A binder for this site on the ribosome-associated translation inhibitor RaiA, from a Gemmatimonadota bacterium, had to cover grease and charge at once. The target's helices offered a hydrophobic patch of leucine, alanine, valine and phenylalanine, bordered by arginines and acidic residues that are costly to strip of water without a polar partner.

The target sequence: MRVQFAARRCSVPDSIRERAEELVGALSRFDGRMSSADVVFEEDKRVQKVEVILHIDGASPVVASAEDGEFRVALDRVVDRAARMLRRARSRASDHKAPSVSSRGDLPE

The starting nanobody, numbered sequentially along its chain: QVQLVETGGGLVQPGGSLRLSCTASGFSGDIVTATWYRQAPGKQRELVAVIIIPAGLTNYTDSVRGRFTISRDNTKNMVYLQMNSLKPEDTAVYYCNVDRGKSWGQGTQVTVSS

Modelled complex:
Amino acid sequence: MRVQFAARRCSVPDSIRERAEELVGALSRFDGRMSSADVVFEEDKRVQKVEVILHIDGASPVVASAEDGEFRVALDRVVDRAARMLRRARSRASDHKAPSVSSRGDLPE
Amino acid sequence: QVQLVETGGGLVQPGGSLRLSCTASGFSGDIVTATWYRQAPGKQRELVAVIIIPAGLTNYTDSVRGRFTISRDNTKNMVYLQMNSLKPEDTAVYYCNVDRGKSWGQGTQVTVSS
């Protein structure tokens, strides 16, 4: 899964970007139809906001956001929200086969 | 420089249980995700379980859901896989990963046979 980052009126340390890549990348293991994600970091006054947009083939995107005084906390919170939203969407579509968490394209042989 | 060591595999009868452990070292930061994979002879490596560590959120492949539980030690960089109600089709080499497949350990063999 491809993860793209944007920052608005802020600098994002490499450690936070790497954390975001790991956490947001792992969300594809909750829905095998997920093709890409956008992560937007924004600072307004002393509030650190993180928005995640998950692009899911054949479905509406999942959009979640969270805020905190630190990007790390906002990021962890938004990933938790996005993962729970993915789980709810699967439950409502219970007549569909659940996506397998088996290997998908980018795993080592 | 990540090093992964899987332990806890062995020979067990159908219906038995095993607990696998994953010790990861050589990190410059915290582990934030962990994944268990398995590979049976002649098959491709497949995902078994994943955990997103800050939230404690987990997911499983359908064939193991309800039987396997992924977990972690909050104070250490250790990840576990509790395997209950083992079946012959669970026979495989099991691998953990914490870096999106960049580094691999040797794995631990699980054999379920009567």
């Amino acid at each position: 899964m491809r993860v793209q980052f944007a920052a608005r009126r802020c600098s994002v340390p490499d450690s936070i970007r790497e954390r975001a890549e790991e956490l947001v990348g792992a969300l594809s293991r909750f829905d095998g139809r997920m093709s890409s994600a956008d992560v937007v970091f924004e600072e307004d006054k002393r509030v650190q906001k993180v928005e995640v947009i998950l692009h899911i083939d054949g479905a509406s995107p999942v959009v979640a956001s969270a805020e905190d005084g630190e990007f790390r906390v906002a990021l962890d919170r938004v990933v938790d929200r996005a993962a729970r939203m993915l789980r709810r969407a699967r439950s409502r579509a219970s007549d569909h086969k659940a996506p397998s968490v088996s290997s998908r394209g980018d795993l080592p042989e | 420089q990540v090093q992964l060591v899987e332990t806890g595999g062995g020979l067990v009868q159908p219906g038995g249980s095993l607990r696998l452990s994953c010790t990861a070292s050589g990190f410059s930061g915290d582990i934030v995700t962990a994944t268990w994979y398995r590979q049976a002879p002649g098959k491709q490596r497949e995902l078994v379980a994943v955990i997103i560590i800050p939230a404690g959120l987990t997911n499983y492949t359908d064939s193991v859901r309800g039987r396997f539980t992924i977990s972690r030690d909050n104070t250490k960089n250790m990840v576990y896989l509790q395997m209950n109600s083992l079946k012959p089709e669970d026979t495989a080499v099991y691998y953990c990963n914490v870096d999106r497949g960049k580094s691999w350990g040797q794995g631990t063999q699980v054999t379920v046979s009567s």

All structures here were predicted, and every effect on binding was computed from them rather than measured.

The nanobody's CDR2 lay across the patch, with I52 against target A26, L27, F30 and V79. CDR1 sat beside target R19, E22 and L23, and CDR3 reached target E21 and E22. Each mutant was built on the running best and compared with it, and all swaps refer to the binder.

The first mutant combined L57Y and N59S in CDR2 with D99K in CDR3, and computed binding went down. Y57 still lay against target F30 and A83 but traded D80 and R84 for R87. S59 lost the hydrogen bond that asparagine had made to the backbone of target R29, while K99, like the aspartate, only grazed target E22. Serine may have been too short, though the binder also shifted and no swap was tested alone.

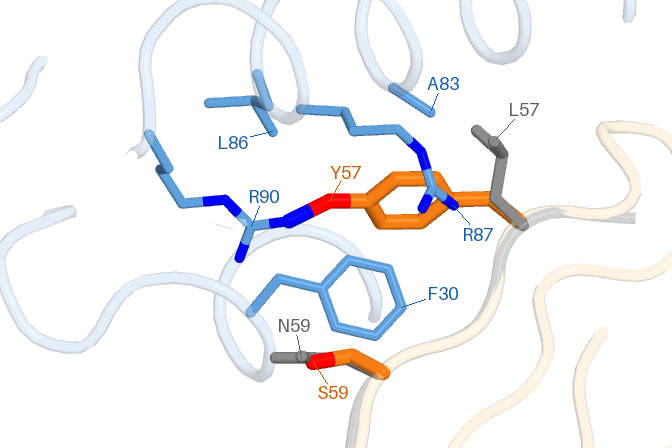
L57Y and N59S near target F30, A83 and R87, with the old binder laid onto the new pose, old side chains in gray, new ones in orange and target residues in blue. In every panel, a dashed line is a polar contact in that particular model; the text counts only contacts that most of the models share.

V50Y with L57Y, both in CDR2, made predicted binding far weaker. No reliable pose emerged, so there were no new contacts to read. V50 had rested on target R29, and L57 on target F30, D80, A83 and R84. Two large rings may have crowded spaces that suited aliphatic side chains.

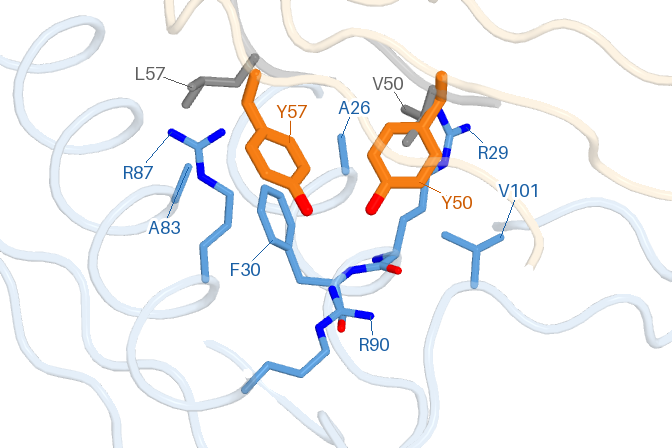
V50Y and L57Y beside target R29, F30 and A83.

T33L in CDR1, together with L57Y and T58K, underperformed badly in silico and left the binder's placement uncertain. T33 had touched target L23 and A26, where leucine would add bulk and remove a hydroxyl. T58 had hydrogen-bonded to target R87 through its backbone, which lysine could also do, but at the likely cost of bringing two positive charges together.

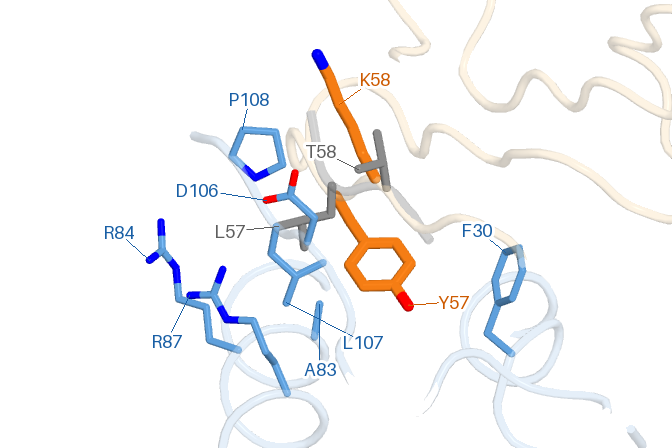
L57Y and T58K with target F30, A83, R84 and R87.

Predicted affinity decreased sharply with P54G and D99E, and the complex could not be modelled with confidence. P54 had packed against target L23 and D76. Glycine removes both that surface and proline's rigidity, a plausible cause given how little D99 had touched the target.

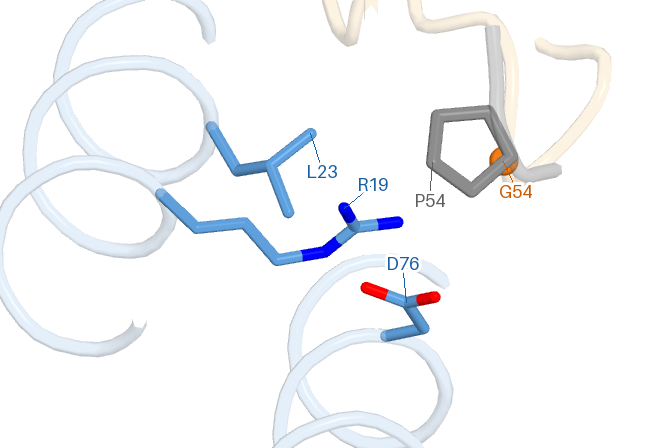
P54G near target L23 and D76, with the mutant laid onto the earlier pose.

The combination of V32H, I52V and N59T was expected to hurt a great deal. With no dependable pose, only the old contacts offered clues. Histidine put a polar ring where V32 had met target R19, E22 and L23, valine shortened the side chain in the middle of the patch, and threonine removed the amide that had reached target R29.

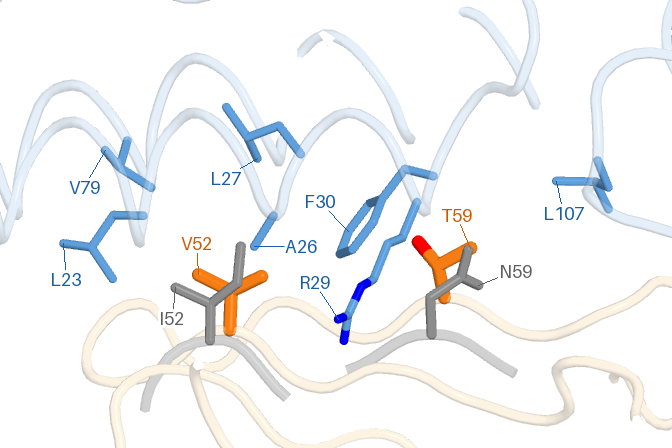
I52V and N59T with target A26, L27, R29, F30 and V79.

With A55D, N59G and R100N, computed binding fell steeply and no clear pose remained. A55 had rested on target D80, so aspartate probably set one acid against another. Glycine stripped away the side chain at 59, and asparagine could not replace the salt bridges from R100 to target E21 and E22.

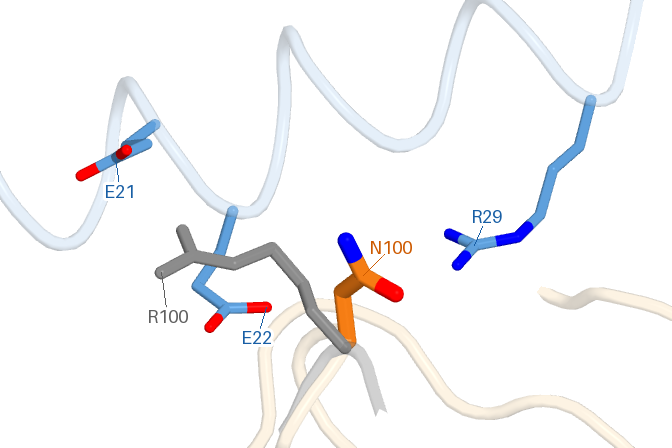
R100N near target E21, E22 and R29, with the mutant laid onto the earlier pose.

Pairing V32T with I52V gave much weaker predicted binding, again without a trustworthy pose. Both swaps look mild, but one put a hydroxyl near target L23 and the other took a carbon from the side chain covering target A26, L27, F30 and V79. This suggested little tolerance for losing hydrophobic surface at one or both positions.

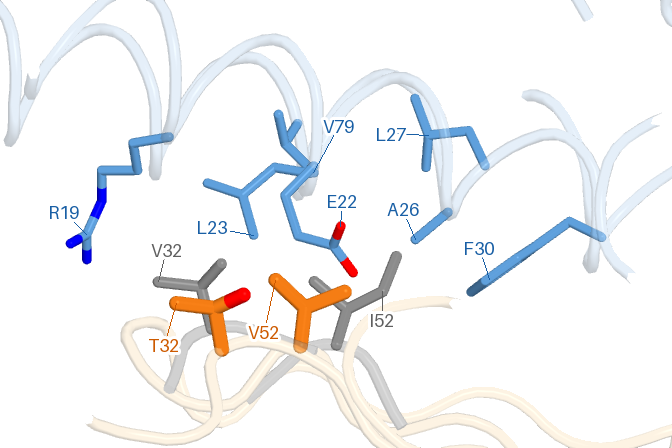
V32T and I52V among target R19, L23, L27, F30 and V79.

A mutant carrying T33G, L57F and N59T fell far short of the running best in silico. Its docking was unresolved. It gave up the side chain that had touched target L23 and A26, altered the partner of the target R29 backbone, and placed a ring beside target F30. Omitting tyrosine's hydroxyl at 57 was not enough to make this combination work.

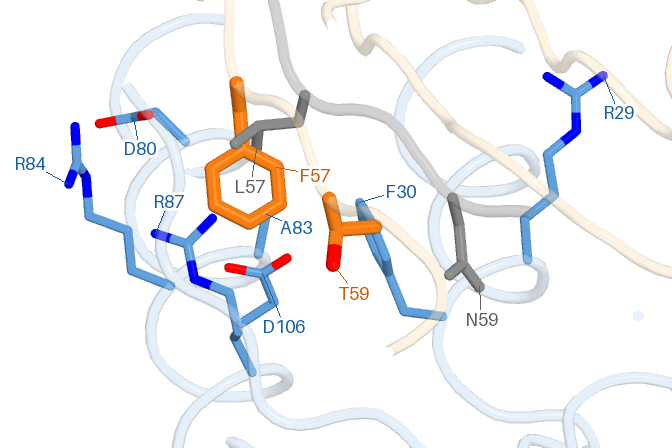
L57F and N59T beside target R29, F30, A83 and R84.

I52V, P54V and D99N together brought a large decrease in predicted affinity, with no settled pose. The two CDR2 swaps preserved hydrophobicity but changed the surface facing target L23, L27 and V79, so shape may have mattered as much as greasiness. Any effect of neutralizing D99 could not be separated out.

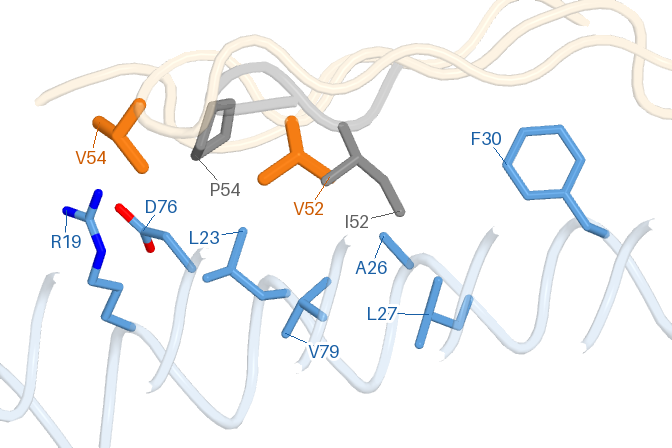
I52V and P54V facing target L23, L27, D76 and V79.

For I52R with N59I, computed binding dropped heavily and the model found no convincing arrangement. Arginine would push a long, charged side chain into the hydrophobic patch, while isoleucine has no side-chain group to hydrogen-bond with the backbone of target R29. Each probably offered the opposite of what its surroundings needed.

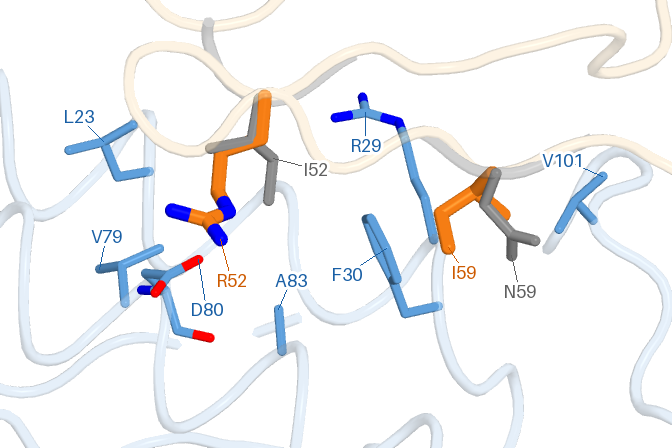
I52R and N59I near target R29, F30 and V79, with the mutant laid onto the earlier pose.

V50I and T58I left predicted binding much weaker. I50 touched target A26 and F30 as well as R29, and I58 kept the backbone bond to target R87. However, the binder shifted: T33 moved from target L23 to E22, V32 left target R19, and framework Y37 lost its hydrogen bond to target R29. The added bulk may have displaced more than it gained.

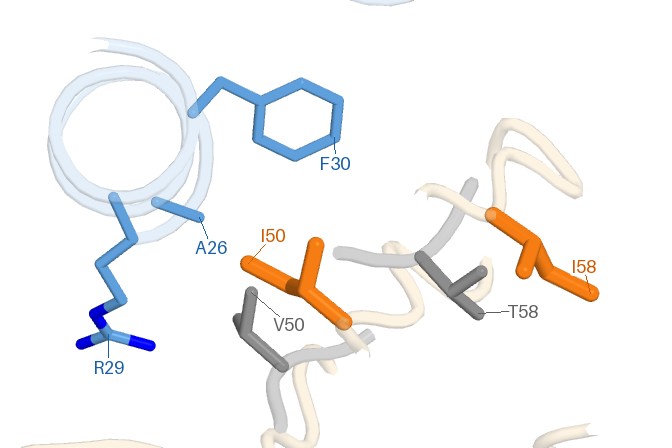
V50I and T58I with target A26, R29 and F30.

V50Y, R100G and G101K were expected to hurt severely, and yielded no credible pose. A ring again replaced the valine against target R29, while glycine erased the salt bridges to target E21 and E22. G101 had only brushed target P108, so its old contacts said little about the lysine.

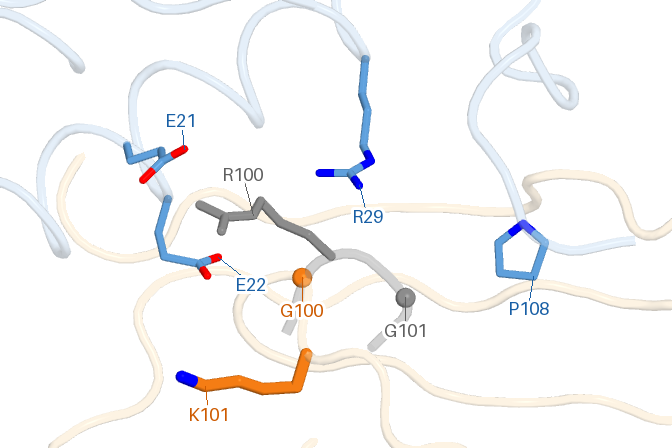
R100G and G101K near target E21, E22 and P108, with the mutant laid onto the earlier pose.

With T58A and D99N, computed binding went up. A58 only skimmed target F30 and R87, without the earlier backbone bond, while N99 now packed against target E22. Removing a negative charge beside that glutamate may have eased the approach, although neither swap was isolated. Binder D30 gained a salt bridge to target R19, and T33 left target L23 to hydrogen-bond with E22, while R100 lost its bridge to target E21. This became the running best.

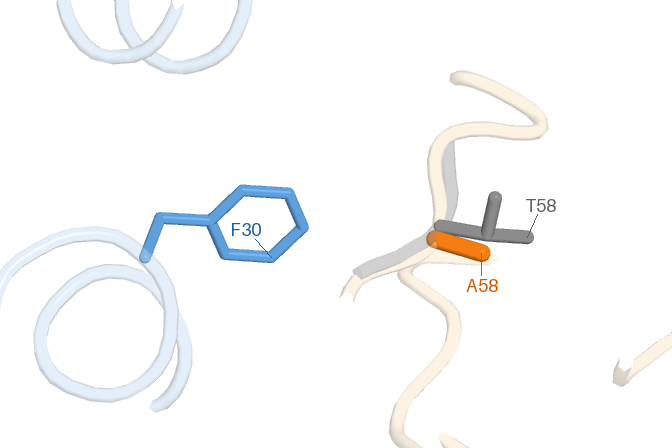
T58A beside target F30.

Adding L57I, R100S and K102G increased predicted affinity, and all three were carried forward. I57 retained target F30, A83 and R84 and added R87. R100 had formed a salt bridge with target E22; S100 kept the backbone bond to that residue and hydrogen-bonded to both E22 and target R29. A small hydroxyl may suit a spot between opposite charges. Position 102 had no steady contact before or after. As the pose shifted, framework D62 paired with target R90, while binder V32, T35 and I52 lost contacts with target R19, R29 and A26, respectively.

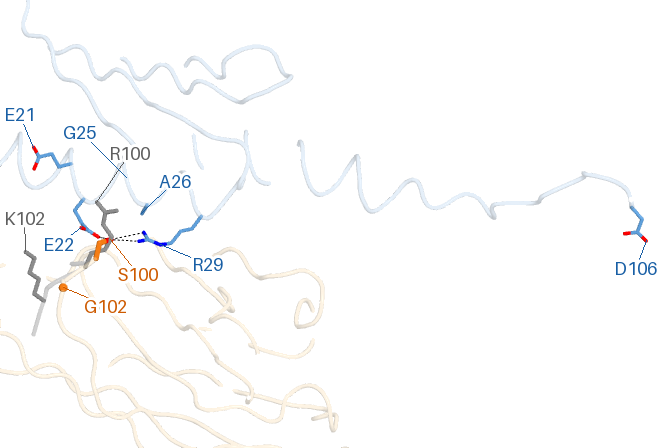
R100S and K102G with target E22, G25 and R29.

The CDR1 pair I31L and V32L outperformed that design in silico and became the running best. V32 had been touching target E22 and L23, whereas the longer L32 lay against R19 and E22, probably along their carbon stems. Binder T35 regained its hydrogen bond to target R29, and I52 its contact with target A26. Position 31 made no lasting contact either way, so any contribution from it was likely indirect.

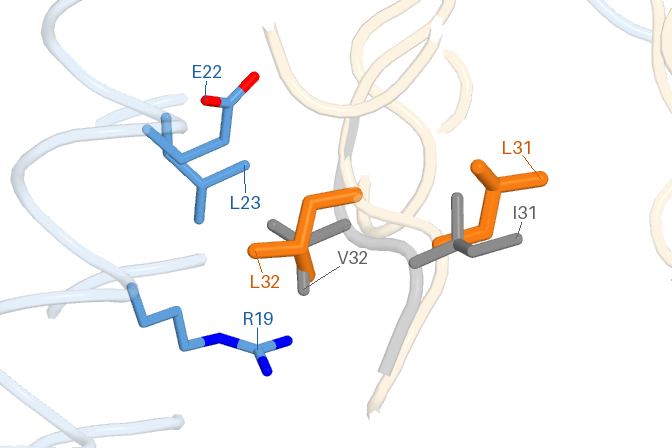
I31L and V32L near target R19, E22 and L23.

L32F with S100R weakened predicted binding and was not kept. F32 added target L23 to its contacts, and R100 formed salt bridges with target E21 and E22. But the serine's bond to target R29 disappeared, as did the hydrogen bond and packing between binder T33 and target E22. Those losses may have outweighed the added charge pairs.

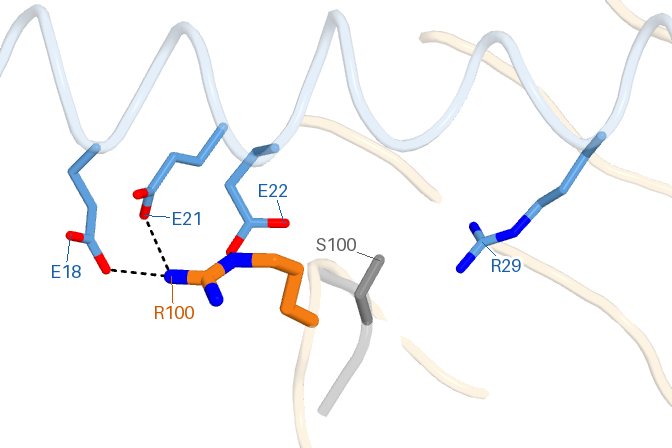
S100R among target E21, E22 and R29.

The best design overall carried I31L, V32L, L57I, T58A, D99N, R100S and K102G. Its predicted binding was far stronger than the starting nanobody's, and its modelled interface was confident, with the backbone bond from position 58 to target R87 present again.

Its sequence: QVQLVETGGGLVQPGGSLRLSCTASGFSGDLLTATWYRQAPGKQRELVAVIIIPAGIANYTDSVRGRFTISRDNTKNMVYLQMNSLKPEDTAVYYCNVNSGGSWGQGTQVTVSS

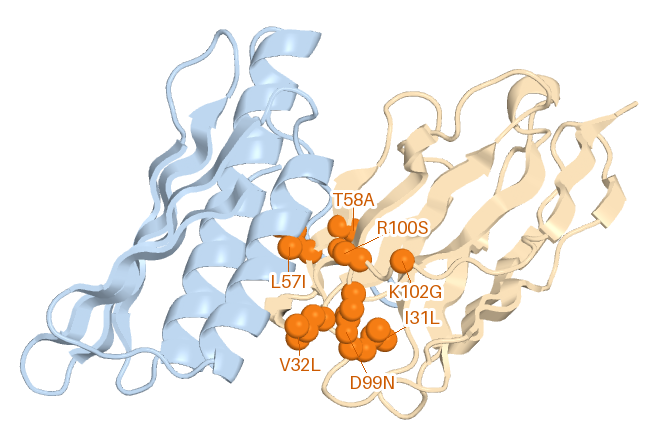
The final complex, with the target in pale blue, the binder in pale orange and side chains that differ from the start as orange spheres.

For this target, the predictions favored a closely fitted aliphatic core in CDR2: I52 over target A26, L27, F30 and V79, P54 against target L23 and D76, and I57 beside target F30 and A83. They favored small side chains at binder positions 50, 55 and 58, and leucine at 32. Around that core, they favored neutral polar groups, with binder T33 and S100 bonding to target E22, binder T35, N59 and S100 to target R29, and an uncharged N99. Binder D30 and D62 supplied acids for target R19 and R90 at the edges.

Since the swaps always came in groups, the warnings are inferences. The predictions argued against aromatic rings at 32, 50 or 57, shortening or charging I52, replacing P54 or N59, and placing like charges next to target D80 or R87. Extra contacts and salt bridges did not reliably raise predicted affinity when they came at the expense of the hydrogen bonds around target E22 and R29.